# Fitting a minibinder to an S-protein homolog

A tryptophan, the largest of the standard amino acids, sits in a loop near the start of our target, an S-protein homolog from fabids. Around it lies the site for an 89-residue helical minibinder. Every structure and outcome here reflects a model's prediction of the interface, not a lab measurement.

Target sequence: MNQILILLFILLLTKTEAAWNSRHVEIINDLGLKTDLTIHCKSKDDDLGVHLLRFQESFWINFKLNILGGTLFFCSFQWPGNFHHLDVYNQERDNVPPKKCRTCSYKIRSDGGHRFNQEFQDFTDFFPWNKE

Starting binder: MSLAEDVALKERLDEKWLLEGLTQAEFERNEEVEARIIRAGGAELAYAILMRVIEAIGEGLPPENREKYDRFRREQEEDFEAYVRRQAQ

Predicted structure:
């Protein structure tokens, strides 16, 4: 029996046991097989550090919303010749119908973030890079 | 940790969350204690703890925050009801 496989399965199960009031952002590198993505995410309260994502690797941000609103996570995205910013969670944008997301999953491509849409079951919601 | 100790910790973490927000480390700690509470007493126990803390905080809120508090409270109720329906399927 492969202990690493069992531990990974357990981690996946426990990660989704969180209560009804948690929110999640997933950032996926979809730039291409040979392009690593460097990200740096922050909120008002946390600097989540610099992370290198290989093609198809994910970084997760798990949090709860502020009672009075204003939860914001913003990230920089860097690869050769490219440096961009995107707000990956904005409570006033992302916790409001019709496109309220509990898990906000983004595929990062050269033109911006492509977010998973539960109705279409595909990454159809486009978020262009923040203006410089 | 006993269940009583876990309930007390959950109450403290929920209060901090609602008044100040949590760091990532505190969020992870809160998730761990919540999971233990749910295993021991079900999601209804975790919900009851949160709602008790929400109610206590609401008594002290300045008037300018009342509408946001009411919206947040309704959202928690709606999200929990939806969660319970999913578990029953």
């Amino acid at each position: 029996m492969n202990q690493i496989l069992i531990l990974l399965f357990i981690l996946l199960l426990t990660k989704t046991e969180a209560a009804w009031n948690s929110r999640h952002v997933e950032i996926i590198n979809d730039l291409g097989l040979k392009t690593d993505l460097t990200i740096h995410c922050k909120s008002k309260d946390d600097d989540l550090g610099v992370h290198l994502l290989r093609f198809q690797e994910s970084f997760w941000i798990n949090f709860k919303l502020n009672i009075l609103g204003g939860t914001l996570f913003f990230c920089s995205f860097q690869w050769p010749g490219n440096f961009h910013h995107l707000d990956v969670y904005n409570q006033e944008r992302d916790n409001v119908p019709p496109k309220k997301c509990r898990t906000c999953s983004y595929k990062i491509r050269s033109d911006g973030g492509h977010r998973f849409n539960q109705e279409f079951q595909d990454f159809t919601d486009f978020f262009p890079w923040n203006k410089e | 940790m006993s269940l009583a100790e876990d309930v007390a910790l959950k109450e403290r973490l929920d209060e901090k969350w609602l008044l100040e927000g949590l760091t990532q480390a505190e969020f992870e700690r809160n998730e761990e204690v919540e999971a233990r509470i749910i295993r021991a007493g079900g999601a209804e126990l975790a919900y009851a703890i949160l709602m008790r803390v929400i109610e206590a905080i609401g008594e002290g809120l300045p008037p300018e925050n009342r509408e946001k508090y009411d919206r947040f409270r309704r959202e928690q109720e709606e999200d929990f009801e939806a969660y319970v329906r999913r578990q029953a399927q």

Each variant changes the best binder so far, the incumbent. A mutation is carried forward only if it improves predicted binding.

## 1. F27H

The binder's F27, in helix 2, rests against target N62, F63 and K64. In the F27H variant, the predicted interaction is preserved. Histidine keeps these neighbours and hydrogen-bonds to K64's backbone, suggesting that a polar ring also fits. Elsewhere, binder E75 loses its salt bridges to target R23 and K100.

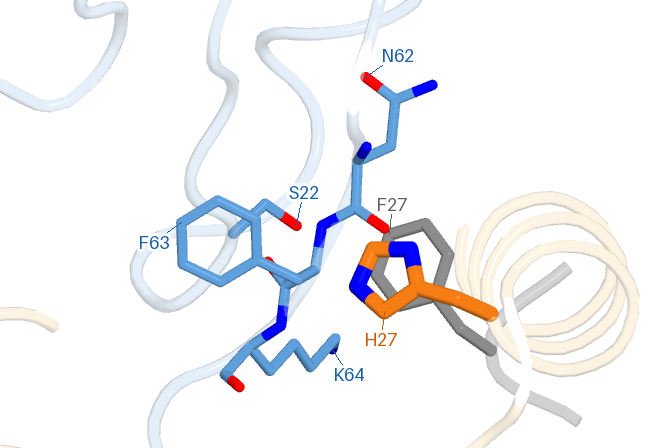
F27H, with the old side chain gray, the new one orange, and target S22, N62, F63 and K64 blue. In every panel, a dashed line is a polar contact in that particular model; the discussion ignores those that don't recur across predictions.

## 2. N65M

In helix 4, binder N65 touches target L68. N65M is predicted to be neutral for binding. Methionine meets the same leucine, apparently gaining little from being greasier, and binder E75's salt bridges again disappear.

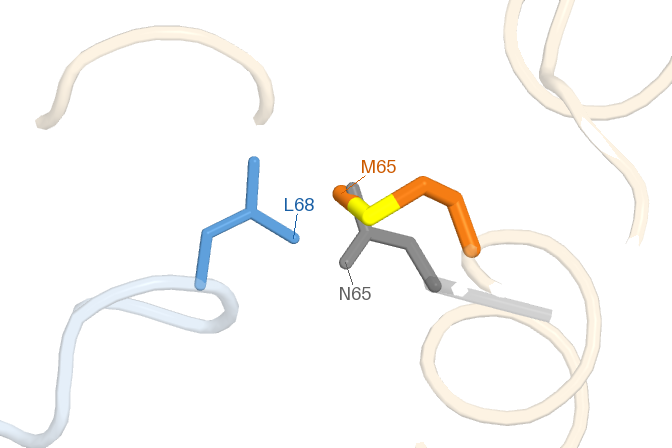
N65M beside target L68.

## 3. F72H

Binder F72, also in helix 4, lies against target I67. With F72H, predicted binding gets worse. The model cannot place the variant reliably; a smaller, more polar ring may be a poor partner for isoleucine.

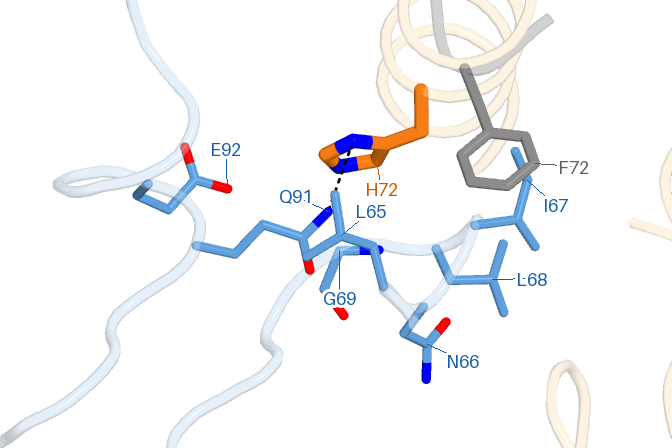
F72H with target residues including L65, N66, I67 and L68.

## 4. A35G

Binder A35, in helix 2, has no consistent target contact. With A35G, the design is expected to rank alongside the incumbent. Glycine finds no partner either, which probably explains the tie.

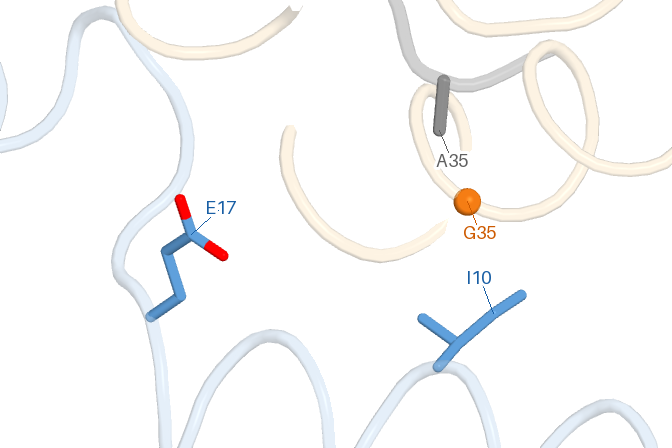
A35G with target I10 and E17.

## 5. R39Q

One turn along, binder R39 also lacks a lasting target contact. For R39Q, the model expects binding to hold. Glutamine is equally unengaged, so this charge seems dispensable. Elsewhere, binder Y83 picks up contact with target A19.

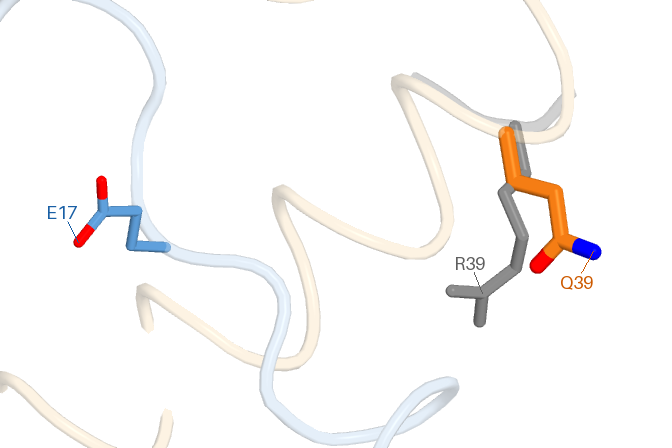
R39Q with target E17.

## 6. Y47I

Binder Y47, in helix 3, leans on the target's tryptophan, W20. Y47I hurts predicted binding badly, and no trustworthy pose emerges. A short, branched side chain probably cannot replace the broad surface that tyrosine offers the indole ring.

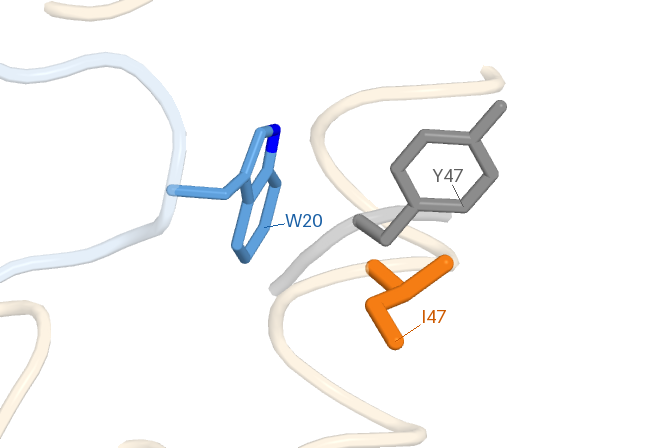
Y47I, laid onto the earlier design's pose, with target W20.

## 7. E75H

From helix 4, binder E75 forms salt bridges with target R23 and K100 and a hydrogen bond with target N95. In the E75H variant, the modelled interaction is weakened and the pose is uncertain. Histidine may suit these basic neighbours less well than an acid does. However, F27H and N65M shed the bridges harmlessly, so their loss is an incomplete explanation.

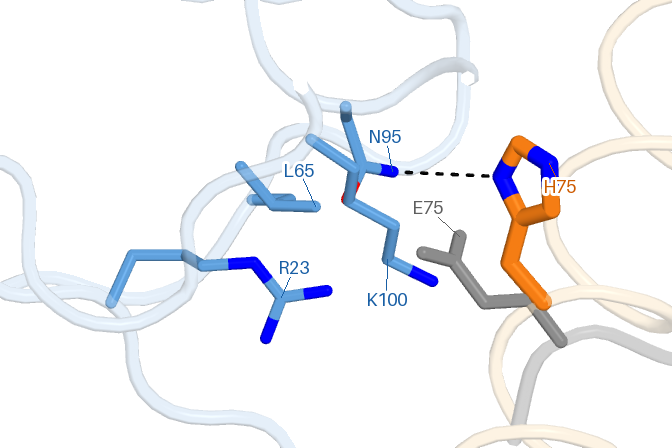
E75H with target R23, L65, N95 and K100.

## 8. Y83F

Binder Y83, late in helix 4, contacts target W20. Y83F is expected to be neutral for binding. Phenylalanine keeps that contact, suggesting that the hydroxyl adds little here.

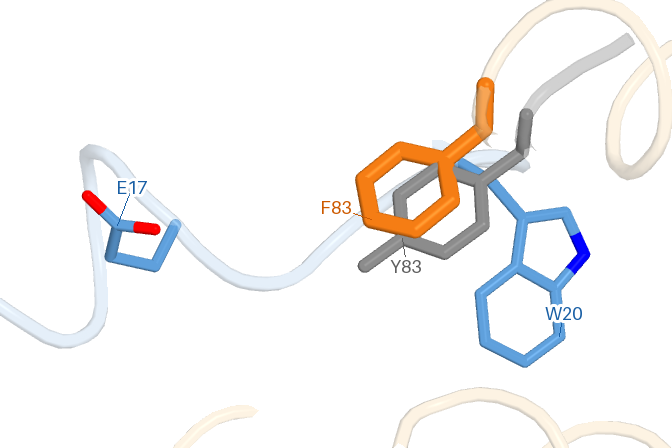
Y83F with target E17 and W20.

## 9. T23S

T23, in a binder loop, grazes target D46. With T23S, predicted binding stays where it was. Serine makes the same glancing contact, so threonine's extra methyl appears unimportant.

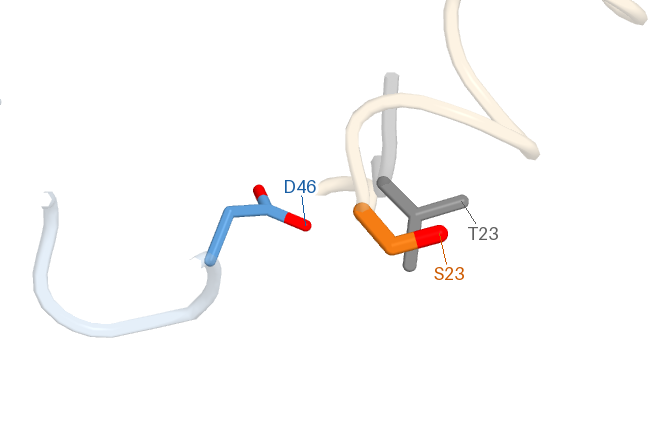
T23S with target D46.

## 10. I54L

Binder I54 sits in helix 3 without a regular target partner. With I54L, the design is predicted to rank above the incumbent, and it takes over.

Leucine reaches target I67. Binder L18 also gains a backbone-to-backbone hydrogen bond with that residue, and binder W17 meets target N66. Moving the side chain's branch point outward probably lets it fit this target loop more closely.

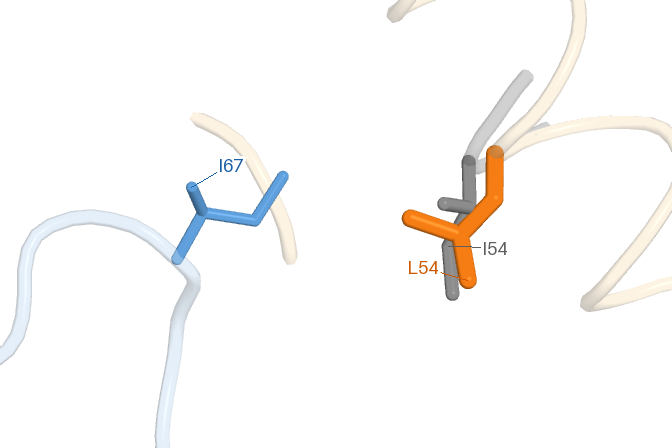
I54L with target I67.

## 11. E31R

Binder E31, in helix 2, forms a salt bridge with target K64. For E31R, the model expects binding to fall. Arginine loses the bridge and only brushes target T14. A plausible cause is the bulky positive side chain now placed near a lysine.

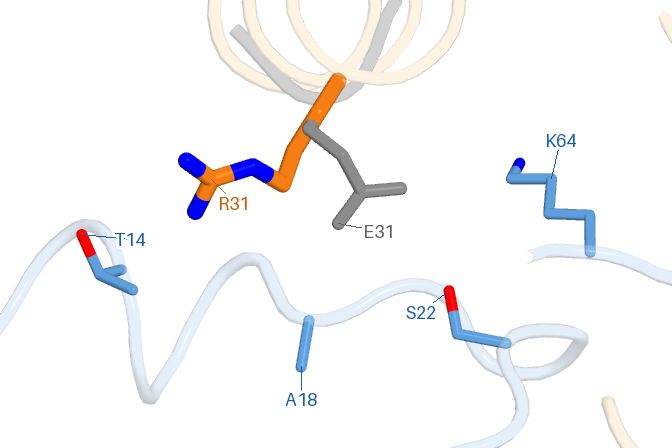
E31R with target T14, A18, S22 and K64.

## 12. F27H

F27H returns on the I54L background, where binder F27 still lies along target N62, F63 and K64. The mutation doesn't change predicted binding. Histidine retains those contacts, again suggesting that either ring serves.

Other shifts may offset one another. The binder's W17 packing against target L65 and N66 goes, as does its L18 backbone bond, while binder Y83 and Q87 reach target A19 and E17, respectively.

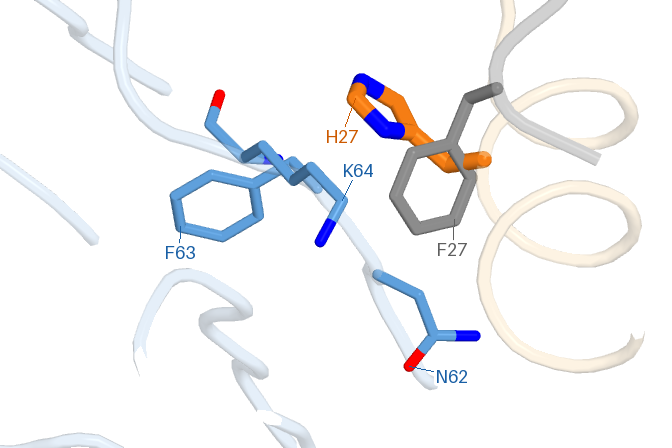
F27H with target N62, F63 and K64.

## 13. L19I

Binder L19, in helix 1, just skims target L68. In the L19I variant, the computed interaction is preserved. Isoleucine has no persistent contact, consistent with a peripheral position. The backbone bond between binder L18 and target I67 again vanishes without evident cost.

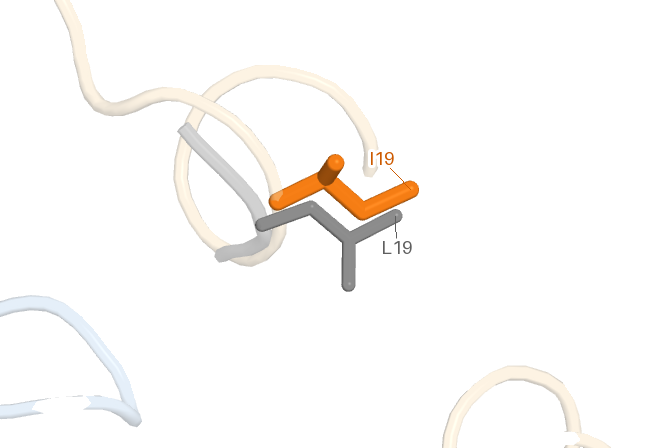
L19I, with no target residue close enough to draw.

## 14. F80Y

Binder F80, in helix 4, sits against target W20. F80Y is predicted to benefit binding, making I54L+F80Y the incumbent. Tyrosine touches the same tryptophan and shows no new hydrogen bond to the target, so the contacts leave this gain unexplained.

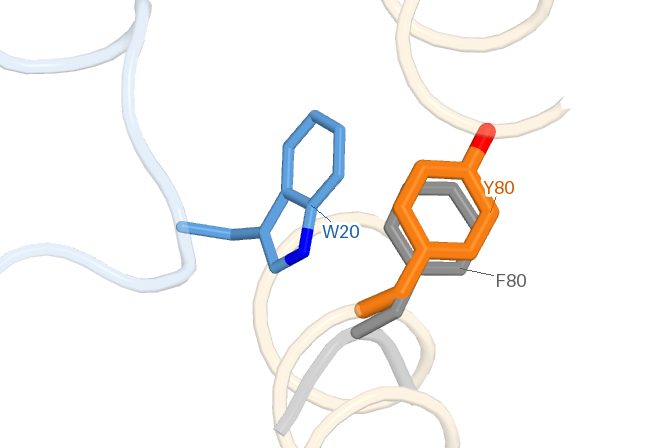
F80Y with target W20.

## 15. W17L

Binder W17, in helix 1, covers target K64, L65 and N66 and hydrogen-bonds to L65's backbone. With W17L, predicted binding gets much better, and the mutation joins the incumbent.

Leucine keeps only the K64 contact, but helix 4's contacts change too. Binder N65 gains packing with target L68, and binder F72 with target L65. Binder Q76 switches its hydrogen bond from target N21 to W20, while binder D79 loses its salt bridge to target R102. Removing the bulky ring may let the wider interface settle more comfortably.

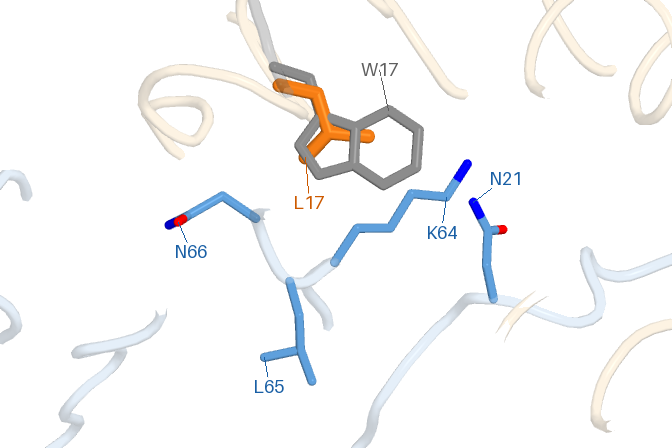
W17L with target N21, K64, L65 and N66.

## 16. E31T

In helix 2, binder E31 still pairs with target K64. With E31T, the design is expected to rank level with the incumbent. Threonine makes no lasting contact, and binder D79 regains its bridge to target R102. Although the backgrounds differ, this suggests that E31R suffers more from adding arginine than from removing glutamate.

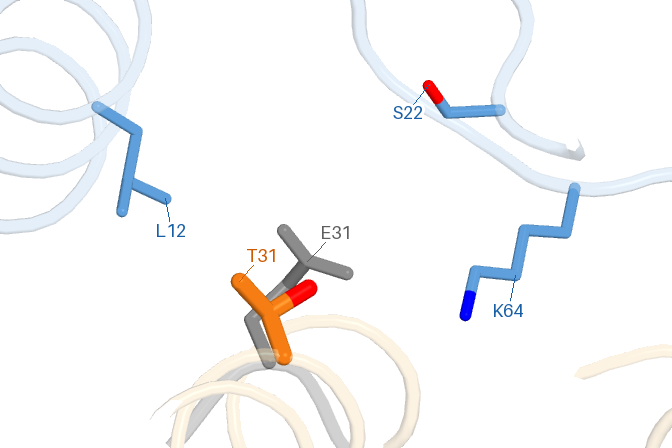
E31T with target L12, S22 and K64.

## 17. L50I

Binder L50, in helix 3, nestles against target W20. For L50I, the model expects binding to hold. Isoleucine only grazes target W20 and N21. Binder Q76 loses its hydrogen bond to W20 and binder Q24 its contact with target L48, while the bridge from binder D79 to target R102 returns. Close packing at this position appears optional.

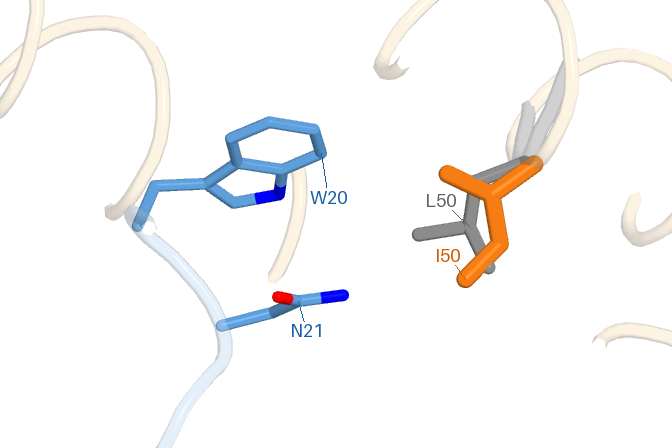
L50I with target W20 and N21.

## 18. F72E

Binder F72, in helix 4, now spans target L65, N66 and I67. F72E severely hurts predicted binding, leaving no dependable pose. Burying a charge against this largely hydrophobic stretch is probably costly, and F72H likewise points to a preference for a nonpolar side chain.

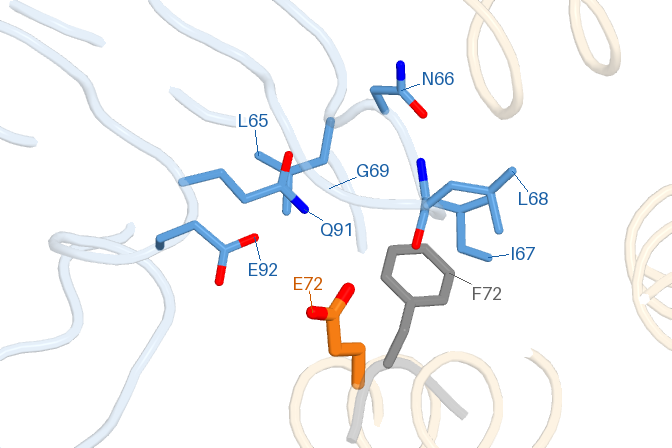
F72E with target residues including L65, N66, I67 and L68.

## 19. K68A

Binder K68, in helix 4, lies against target L68 and hydrogen-bonds to its backbone. In the K68A variant, the predicted interaction is preserved. Alanine makes only faint contact with target I67 and L68, but binder I57 now reaches I67, perhaps compensating.

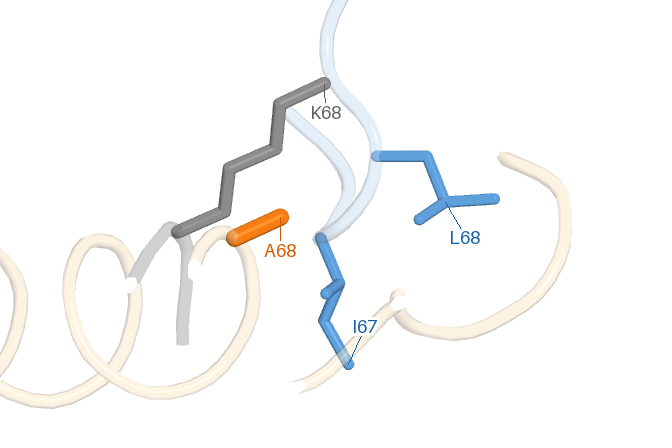
K68A with target I67 and L68.

## What this target wants

The best design is I54L+F80Y+W17L. It is predicted to bind far better than the starting design, and its interface is modelled with confidence.

Final binder: MSLAEDVALKERLDEKLLLEGLTQAEFERNEEVEARIIRAGGAELAYAILMRVLEAIGEGLPPENREKYDRFRREQEEDYEAYVRRQAQ

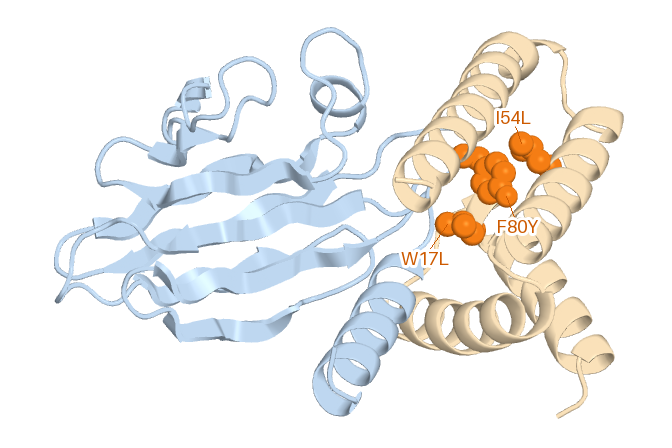
The final complex, with the target pale blue, the binder pale orange, and the side chains changed by I54L+F80Y+W17L as orange spheres.

The predictions favor a binder that grips two hydrophobic features. The first is target W20, surrounded by aromatic rings at binder positions 47, 80 and 83. Keep tyrosine at 47, where isoleucine is very costly, and prefer tyrosine to phenylalanine at 80. Either ring serves at 83.

The second is the target loop around I67. Here the model favors phenylalanine at binder position 72, where histidine and especially glutamate should be avoided. It prefers leucine to isoleucine at 54 and strongly prefers leucine to tryptophan at 17, even though the larger residue touches more of the loop.

Around these features, the predictions favor glutamate over histidine at binder position 75, facing target R23 and K100. Near target K64, binder position 31 accepts glutamate or threonine, but arginine is best avoided. Binder positions 19, 23, 27, 35, 39, 50, 65 and 68 tolerate the substitutions tried, with no predicted gain.